# Mutating a helical minibinder against a Rhodococcus YjgF family protein

The target was a Rhodococcus protein of the YjgF/YER057c/UK114 family, and the site was one face of a helix with its neighboring loops. All structures here were computed, and each outcome reflects a prediction about the interface rather than a measured affinity.

Target sequence: MPRTAFSTELAPQPKNPVSQCVRAGNIVAPAGQTGRLLDGTLPSDIEGQTRAAFANLIAVLASGGASESDVVHVRVYLTDQENIGVVNKAFETTFSQPYPARTAIYVGLRAGVLVEVDALAVID

Starting minibinder, 86 residues: SRSEDLKEIKELEAIAKTLKAMLQTAIEMASALRELAEAIKGDPGMKGVLKTVNGMIKTLEAIQSDLEFKIAKTEFRIRQLRKRNQ

Predicted starting complex, target first:
């Protein structure tokens, strides 16, 4: 299936050879989203970054035709396992039940980035 | 009906325009406050002011994210209504 690229000005634009969002058939996949704001700044704490990362994720998914209820899986990348509670709260406010499946991985990220998220969505 | 959908689209477009104006204002306010924070961060006499300014920046960042979320949902609804009337 050929993929079609989608983008929105509501989320940061990628500067690397990466589409912000792609759709192929009924599958919608966003690029990974950090907590970077539209002016290029990164909130100083995990609460701010997590809020922004999920806002970016939802905006990017929407550009590809997917709502939060279409999300089947979320992958979360954290630099510090102590921050999983903040992610849990953001999950509860972002998604209605039943929640999407989730994997959390504790890894290094670029300097200053505390959290990154991606998702897989399936639309009609 | 198509007529009801067109009315809803017009209302949602007005809401999105307002939310985008609010978003632009929040971005500009946060930028100005970041400049102020940078200008005073080396002044020990301004330490209390700096703490207050940093708190305001965090609040504006939260507002930005909330507005982006709302705008995205509003535009998604408009797109769905338009698709259904094609």
């Amino acid at each position: 299936m050929p993929r079609t690229a989608f983008s929105t000005e509501l989320a940061p634009q990628p500067k690397n050879p990466v589409s912000q969002c792609v759709r192929a058939g009924n599958i919608v996949a966003p690029a990974g989203q950090t907590g970077r704001l539209l002016d290029g700044t990164l909130p100083s704490d995990i609460e701010g970054q997590t809020r922004a990362a999920f806002a970016n994720l939802i905006a990017v998914l929407a550009s590809g035709g997917a709502s939060e209820s279409d999300v089947v899986h979320v992958r979360v990348y954290l630099t510090d396992q102590e921050n999983i509670g903040v992610v849990n709260k953001a999950f509860e406010t972002t998604f209605s039940q039943p929640y999407p499946a989730r994997t959390a991985i504790y890894v290094g990220l670029r300097a200053g980035v505390l959290v990154e998220v991606d998702a897989l969505a399936v639309i009609d | 009906s198509r007529s009801e959908d067109l009315k809803e689209i017009k209302e949602l477009e007005a809401i999105a325009k307002t939310l985008k104006a609010m978003l632009q204002t929040a971005i500009e306010m946060a930028s100005a406050l970041r400049e102020l924070a940078e200008a005073i961060k080396g002044d020990p006499g301004m330490k209390g002011v700096l703490k207050t300014v940093n708190g305001m920046i965090k609040t504006l960042e939260a507002i930005q994210s909330d507005l982006e979320f709302k705008i995205a949902k509003t535009e998604f609804r408009i797109r769905q209504l338009r698709k259904r009337n094609q």

At the start, the binder's second helix lay along target R51, I58 and A59. Toward one end, binder K58 and E61, with R34 from the first helix, met the target loop spanning L37 to D45. Toward the other, binder F76 and R79 met the region from target A62 to S67. Every mutation below was in the binder, and each mutant was made from and compared with the running best.

## The D39 loop and the end of the target helix

R34N made predicted affinity fall sharply. The arginine had formed a salt bridge with target D39 and leaned on target T41, donating a hydrogen bond. Asparagine, shorter and uncharged, kept no lasting contact, so reach and charge probably both mattered.

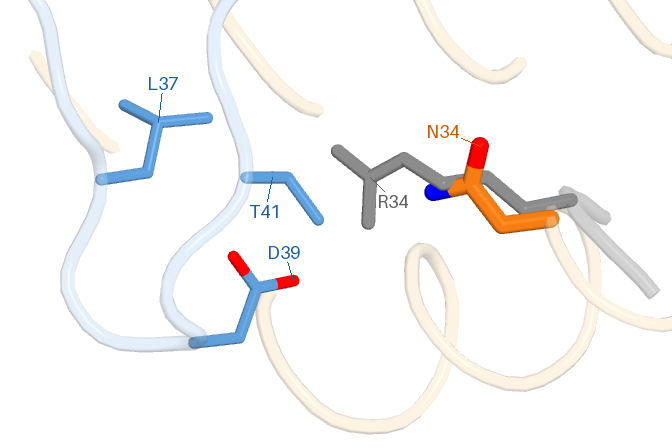
R34N is shown by target L37, D39 and T41, with the old side chain gray, the new one orange and the target's residues blue. Dashes in these pictures mark polar contacts in a single prediction; the text follows the consensus of the predictions, so the two can differ.

E61R+F76N was computed to be highly unfavorable. Binder E61 had rested against target L37 and P43, while F76 covered target A62, G65, A66 and S67. With both ends of the interface altered, the mutant could not be placed reliably, and neither mutation could be singled out.

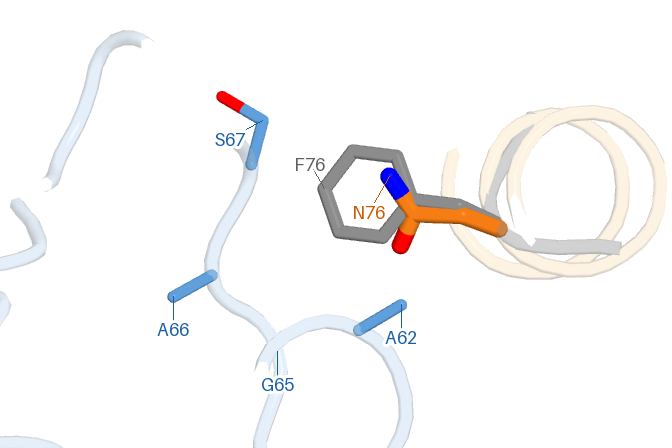
F76N is overlaid on the earlier design's pose beside target A62, G65, A66 and S67.

For F76H+R79A, predicted affinity fell steeply. Histidine touched the same target residues as phenylalanine, but alanine gave up the hydrogen bond from R79 to the backbone of target A62. The cost may have come from that bond, the smaller and more polar ring, or both.

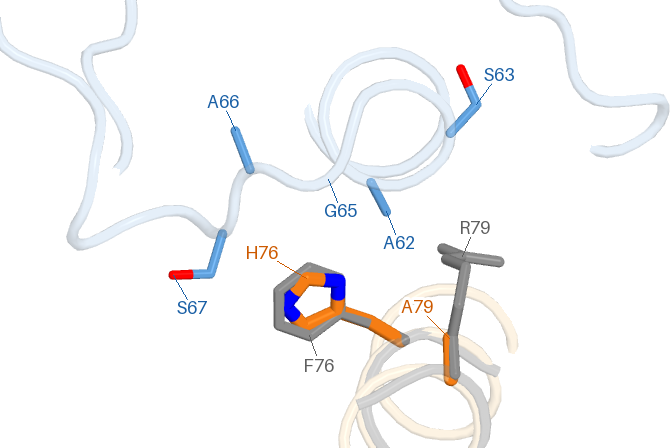
F76H+R79A is shown with target A62, S63, G65, A66 and S67.

## The helix face and its flanking loops

S65M+R79M also brought a large fall in predicted affinity. The small serine had sat against target R51, and R79 had bonded to the target backbone. No dependable bound arrangement emerged. Methionine might have crowded position 65, and at 79 it could not supply arginine's hydrogen bond.

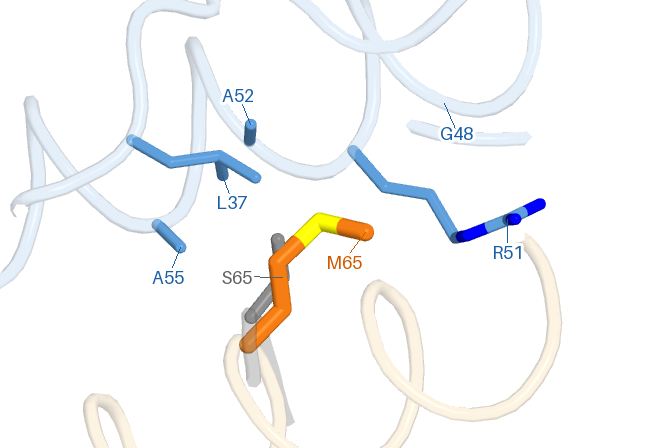
S65M is shown among target L37, G48, R51, A52 and A55.

With E68M, predicted affinity rose. The second-helix glutamate had only grazed target L10 and N56, whereas methionine settled against target A55 and N56. Binder I27 also gained contact with target L38, and binder F69 with target F54 and A55. An uncharged side chain probably suited this largely nonpolar patch better than a carboxylate, which is costly to shield from water. E68M was carried forward.

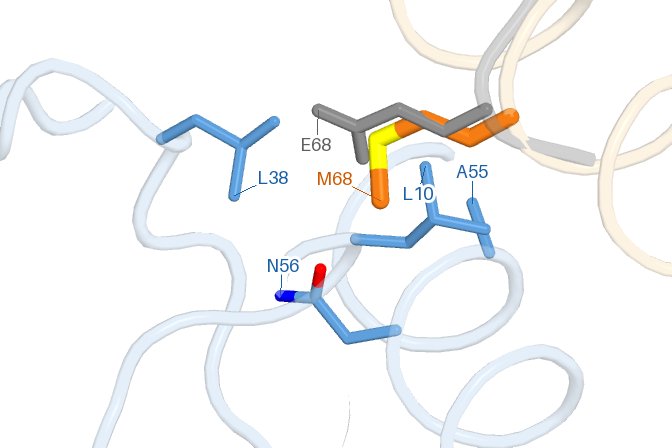
E68M is shown facing target L10, L38, A55 and N56.

E61G+Q64M was computed to be strongly unfavorable. Methionine at 64 made fuller contact with target L37, but glycine at 61 lost target P43 and scarcely reached L37. Binder A72 also parted from target A59. Glycine removes the side chain and tends to loosen a helix, either of which could have outweighed the new contact.

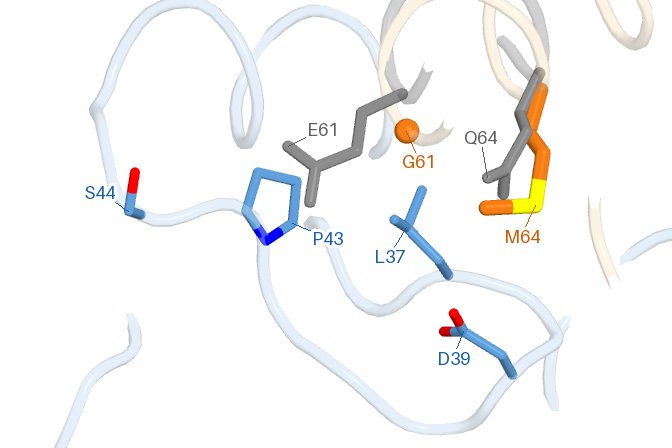
E61G+Q64M is shown beside target L37, D39, P43 and S44.

F76Y left predicted affinity essentially unchanged and was not kept. In the running best, phenylalanine lay over target G65, A66 and S67; tyrosine retained only S67, and binder A72 lost target A59. Those particular contacts apparently could lapse at little net cost.

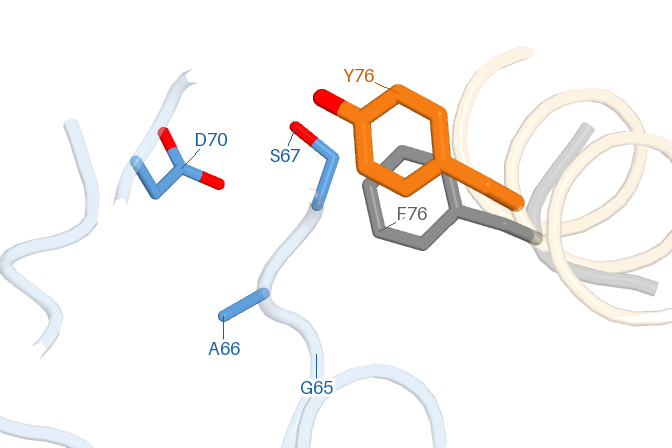
F76Y is shown near target G65, A66, S67 and D70.

Predicted affinity fell a long way with I27F+A62I. On the first helix, I27 had touched target L38 and D39, and phenylalanine kept only L38. Isoleucine at 62 still met target R51, while binder A72 left target A59. Added bulk may have disturbed how the helices sat, though the contacts gave no clear cause.

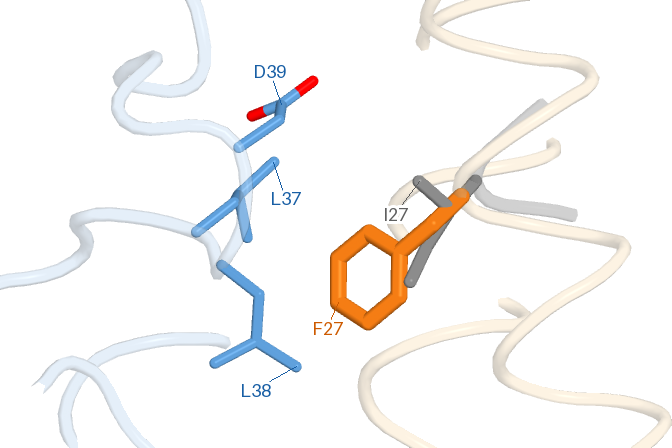
I27F is shown next to target L37, L38 and D39.

I71Y+F76R was computed to be unfavorable. Tyrosine preserved the second helix's contact with target L10. Arginine hydrogen-bonded to target S67 and S69 but no longer covered G65 and A66, and binder A72 lost target A59. Surface hydrogen bonds compete with water and may have repaid little, although the larger residue at 71 could also have been responsible.

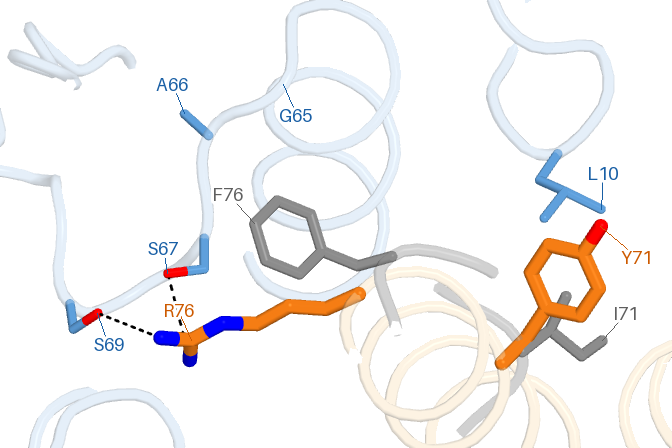
I71Y+F76R is shown with target L10, G65, A66, S67 and S69.

## Around target D39, P43 and R51

R34E sent predicted affinity sharply down. The salt bridge to target D39 and hydrogen bond to target T41 gave way to a negative charge close to D39, and binder A72 lost target A59. Together with R34N, this suggested that the loop favored a long, positive partner, and that merely avoiding repulsion was insufficient.

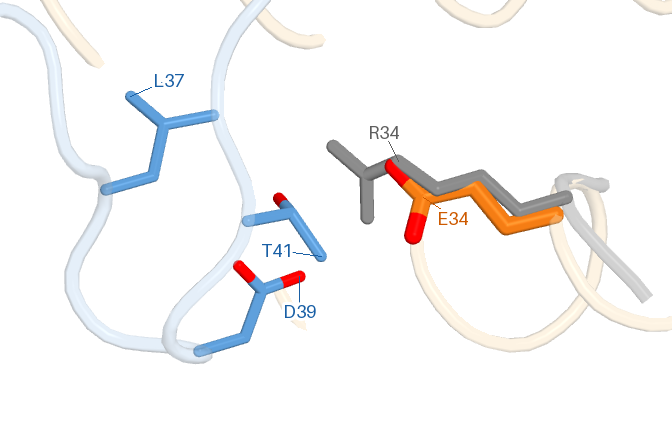
R34E is shown opposite target L37, D39 and T41.

E61N+S65D was computed to be very unfavorable. Aspartate gained a salt bridge with target R51 and contacts with target A52 and A55, but asparagine lost target P43. Binder A72 and F76 also lost target A59 and G65, respectively. Confining a carboxylate beside alanines may have cost more than the salt bridge returned, or shortening residue 61 may have dominated.

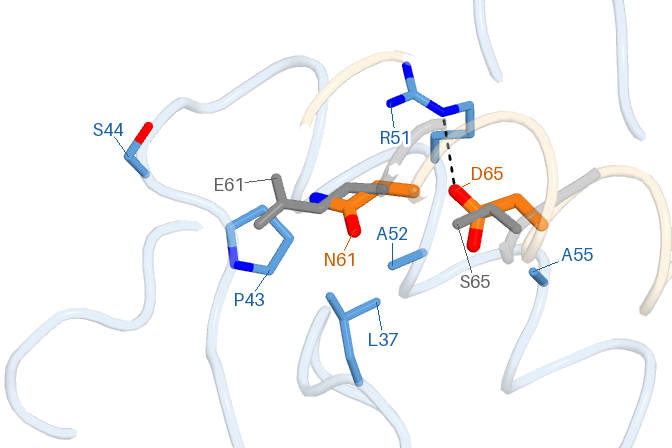
E61N+S65D is shown among target L37, P43, R51, A52 and A55.

With K58Y+S65W, predicted affinity fell heavily. The mutant had no trustworthy placement on the target. Tyrosine removed the charge that had paired binder K58 with target D45, and tryptophan was plausibly too large for serine's space beside target R51.

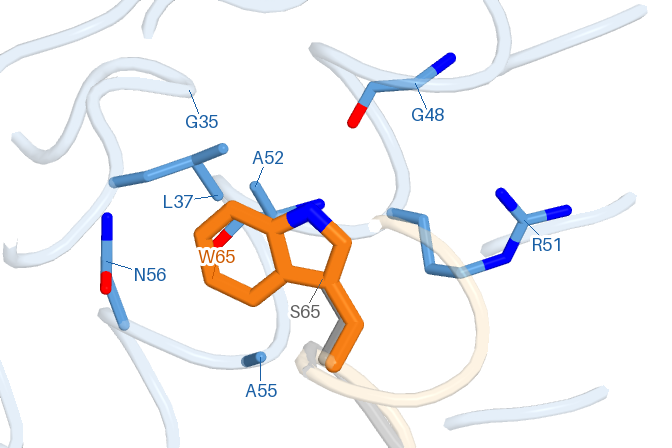
S65W is superimposed on the earlier design's pose near target L37, G48, R51, A52 and A55.

E61I lowered predicted affinity. Isoleucine met target L37 and P43 just as glutamate had, but binder A62 lost target R51 and binder A72 lost target A59. Branching near the backbone may have shifted the helix. Nonpolar neighbors alone did not make a nonpolar replacement favorable.

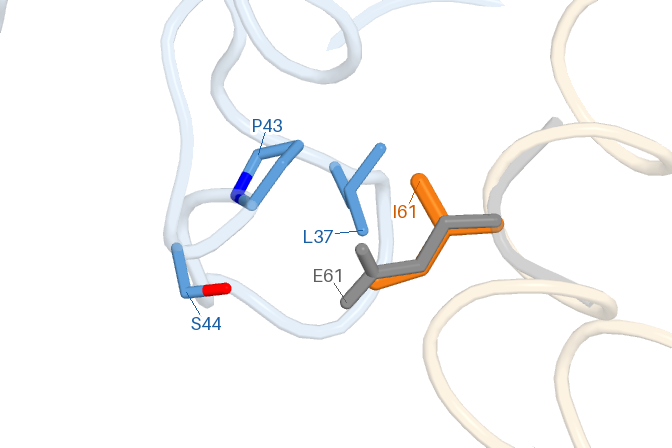
E61I is shown against target L37, P43 and S44.

I27S+E61P was computed to be severely unfavorable. Serine gave up the contacts with target L38 and D39. Proline still touched target L37 and P43, but binder R34 lost its hydrogen bond to target T41, and binder K58 its salt bridge to target D45. A proline-distorted helix or weaker support from residue 27 could each have loosened the hold on this loop.

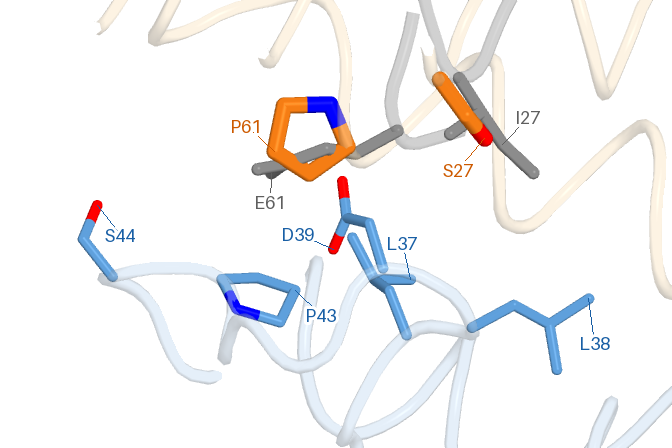
I27S+E61P is shown along target L37, L38, D39, P43 and S44.

E61L+E75R produced a steep fall in predicted affinity. Binder E61 had lain against target L37 and P43, while E75, farther along the second helix, had only brushed target L10. The mutant's position was too uncertain for contacts to explain the result.

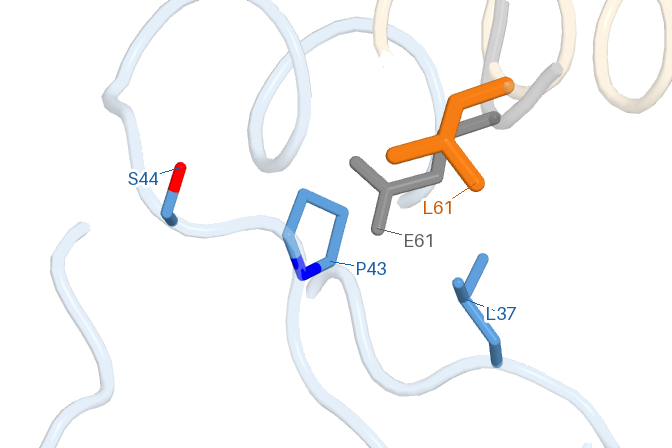
E61L is shown by target L37, P43 and S44.

## The patch bordered by target L10, L38 and A59

Q64H+F69V was computed to be favorable. Glutamine had hardly reached target L37; histidine lay against L37 and L38 and hydrogen-bonded to the L38 backbone. Valine kept target A55 but gave up F54 and I58. Target L38 also gained binder M68 as a neighbor and lost binder I27. The backbone bond was a plausible source of the gain, though a smaller residue at 69 might have helped the helix settle. Both mutations entered the running best.

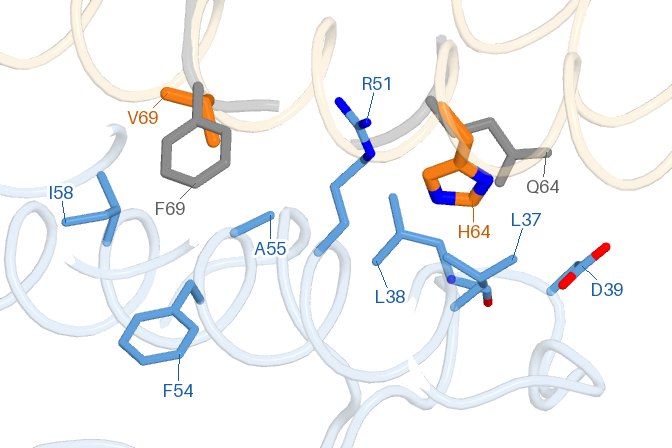
Q64H+F69V is shown with target L37, L38, F54, A55 and I58.

Under A62Q+M68H, predicted affinity held about level. Glutamine maintained the contact with target R51. Histidine kept target L38, A55 and N56 and added L10, including a hydrogen bond to its backbone, while binder K73 reached target I58. The cost of burying polar groups may have offset these additions. Neither mutation was retained.

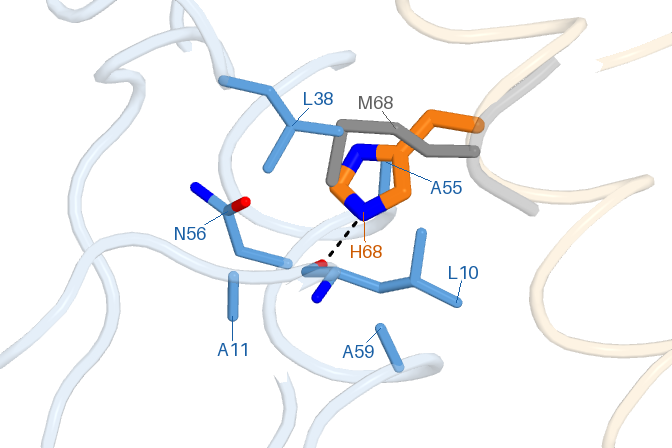
M68H is shown amid target L10, L38, A55 and N56.

M68I+Q80K raised predicted affinity. Isoleucine kept target L38 and A55 and exchanged polar N56 for nonpolar L10. Residue 80, late in the second helix, had no persistent target contact before or after. A better hydrophobic fit at 68 seemed the simpler explanation, but a longer-range effect of lysine could not be excluded. Both were carried forward.

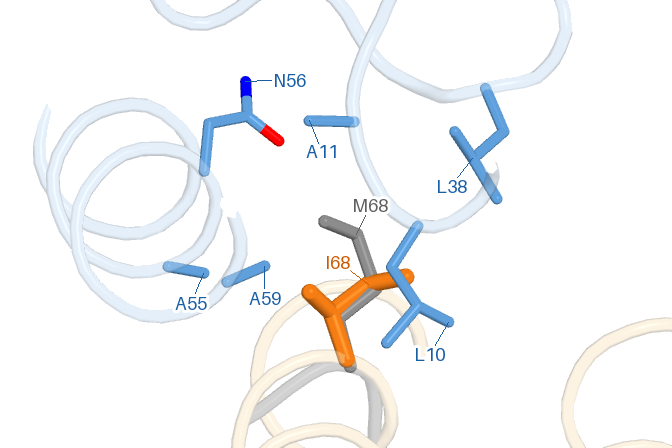
M68I is shown between target L10, L38, A55 and N56.

With A72Y, predicted affinity fell. Tyrosine kept alanine's contact with target A59 and added I58, but a salt bridge present in the running best, between binder D66 and target R51, was lost. The large ring may have levered the second helix out of its preferred position.

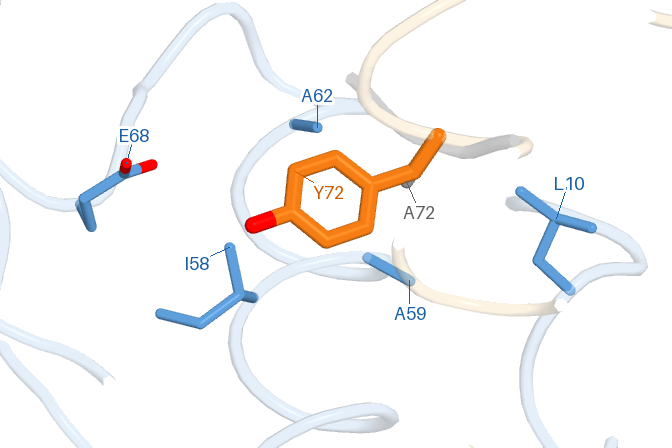
A72Y is shown near target L10, I58, A59 and A62.

## The whole interface

The best design overall carried Q64H+E68I+F69V+Q80K relative to the start, and its predicted affinity was far higher, with a confidently modelled interface.

Final sequence: SRSEDLKEIKELEAIAKTLKAMLQTAIEMASALRELAEAIKGDPGMKGVLKTVNGMIKTLEAIHSDLIVKIAKTEFRIRKLRKRNQ

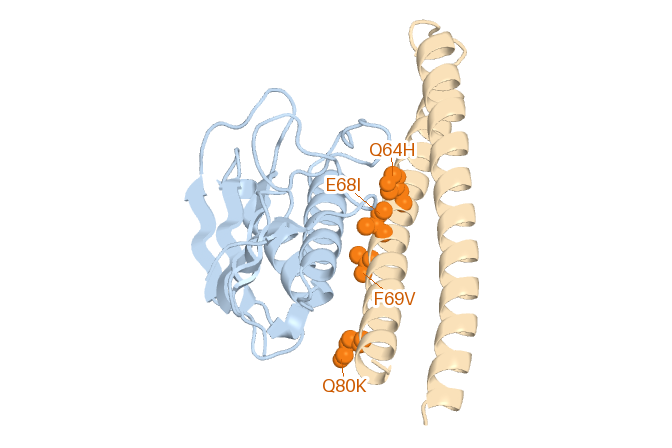
The final complex is shown with the target pale blue, the binder pale orange and the side chains that differ from the start as orange spheres.

The predictions favored a nonpolar center held between polar anchors. At the center, binder I68 met target L10, L38 and A55, supported by binder V69 and I71. On the loop side, they favored a long cation at binder 34 for target D39 and T41, glutamate at 61 against target L37 and P43, and histidine at 64, introduced along with V69, for the target L38 backbone. The best design also had binder I27 beside target D39, and salt bridges from binder K58 and D66 to target D45 and R51, respectively. At the far end, phenylalanine or tyrosine served at binder 76, next to the bond from binder R79 to the target A62 backbone.

The predictions disfavored shortening and neutralizing R34, reversing its charge, and placing isoleucine at 61 or tyrosine at 72. With less certainty, because the mutations came in pairs, they also argued for keeping I27, K58, R79 and a small, neutral residue at 65, and for avoiding glycine or proline at 61. Extra contacts or a new salt bridge did not by themselves ensure higher predicted affinity.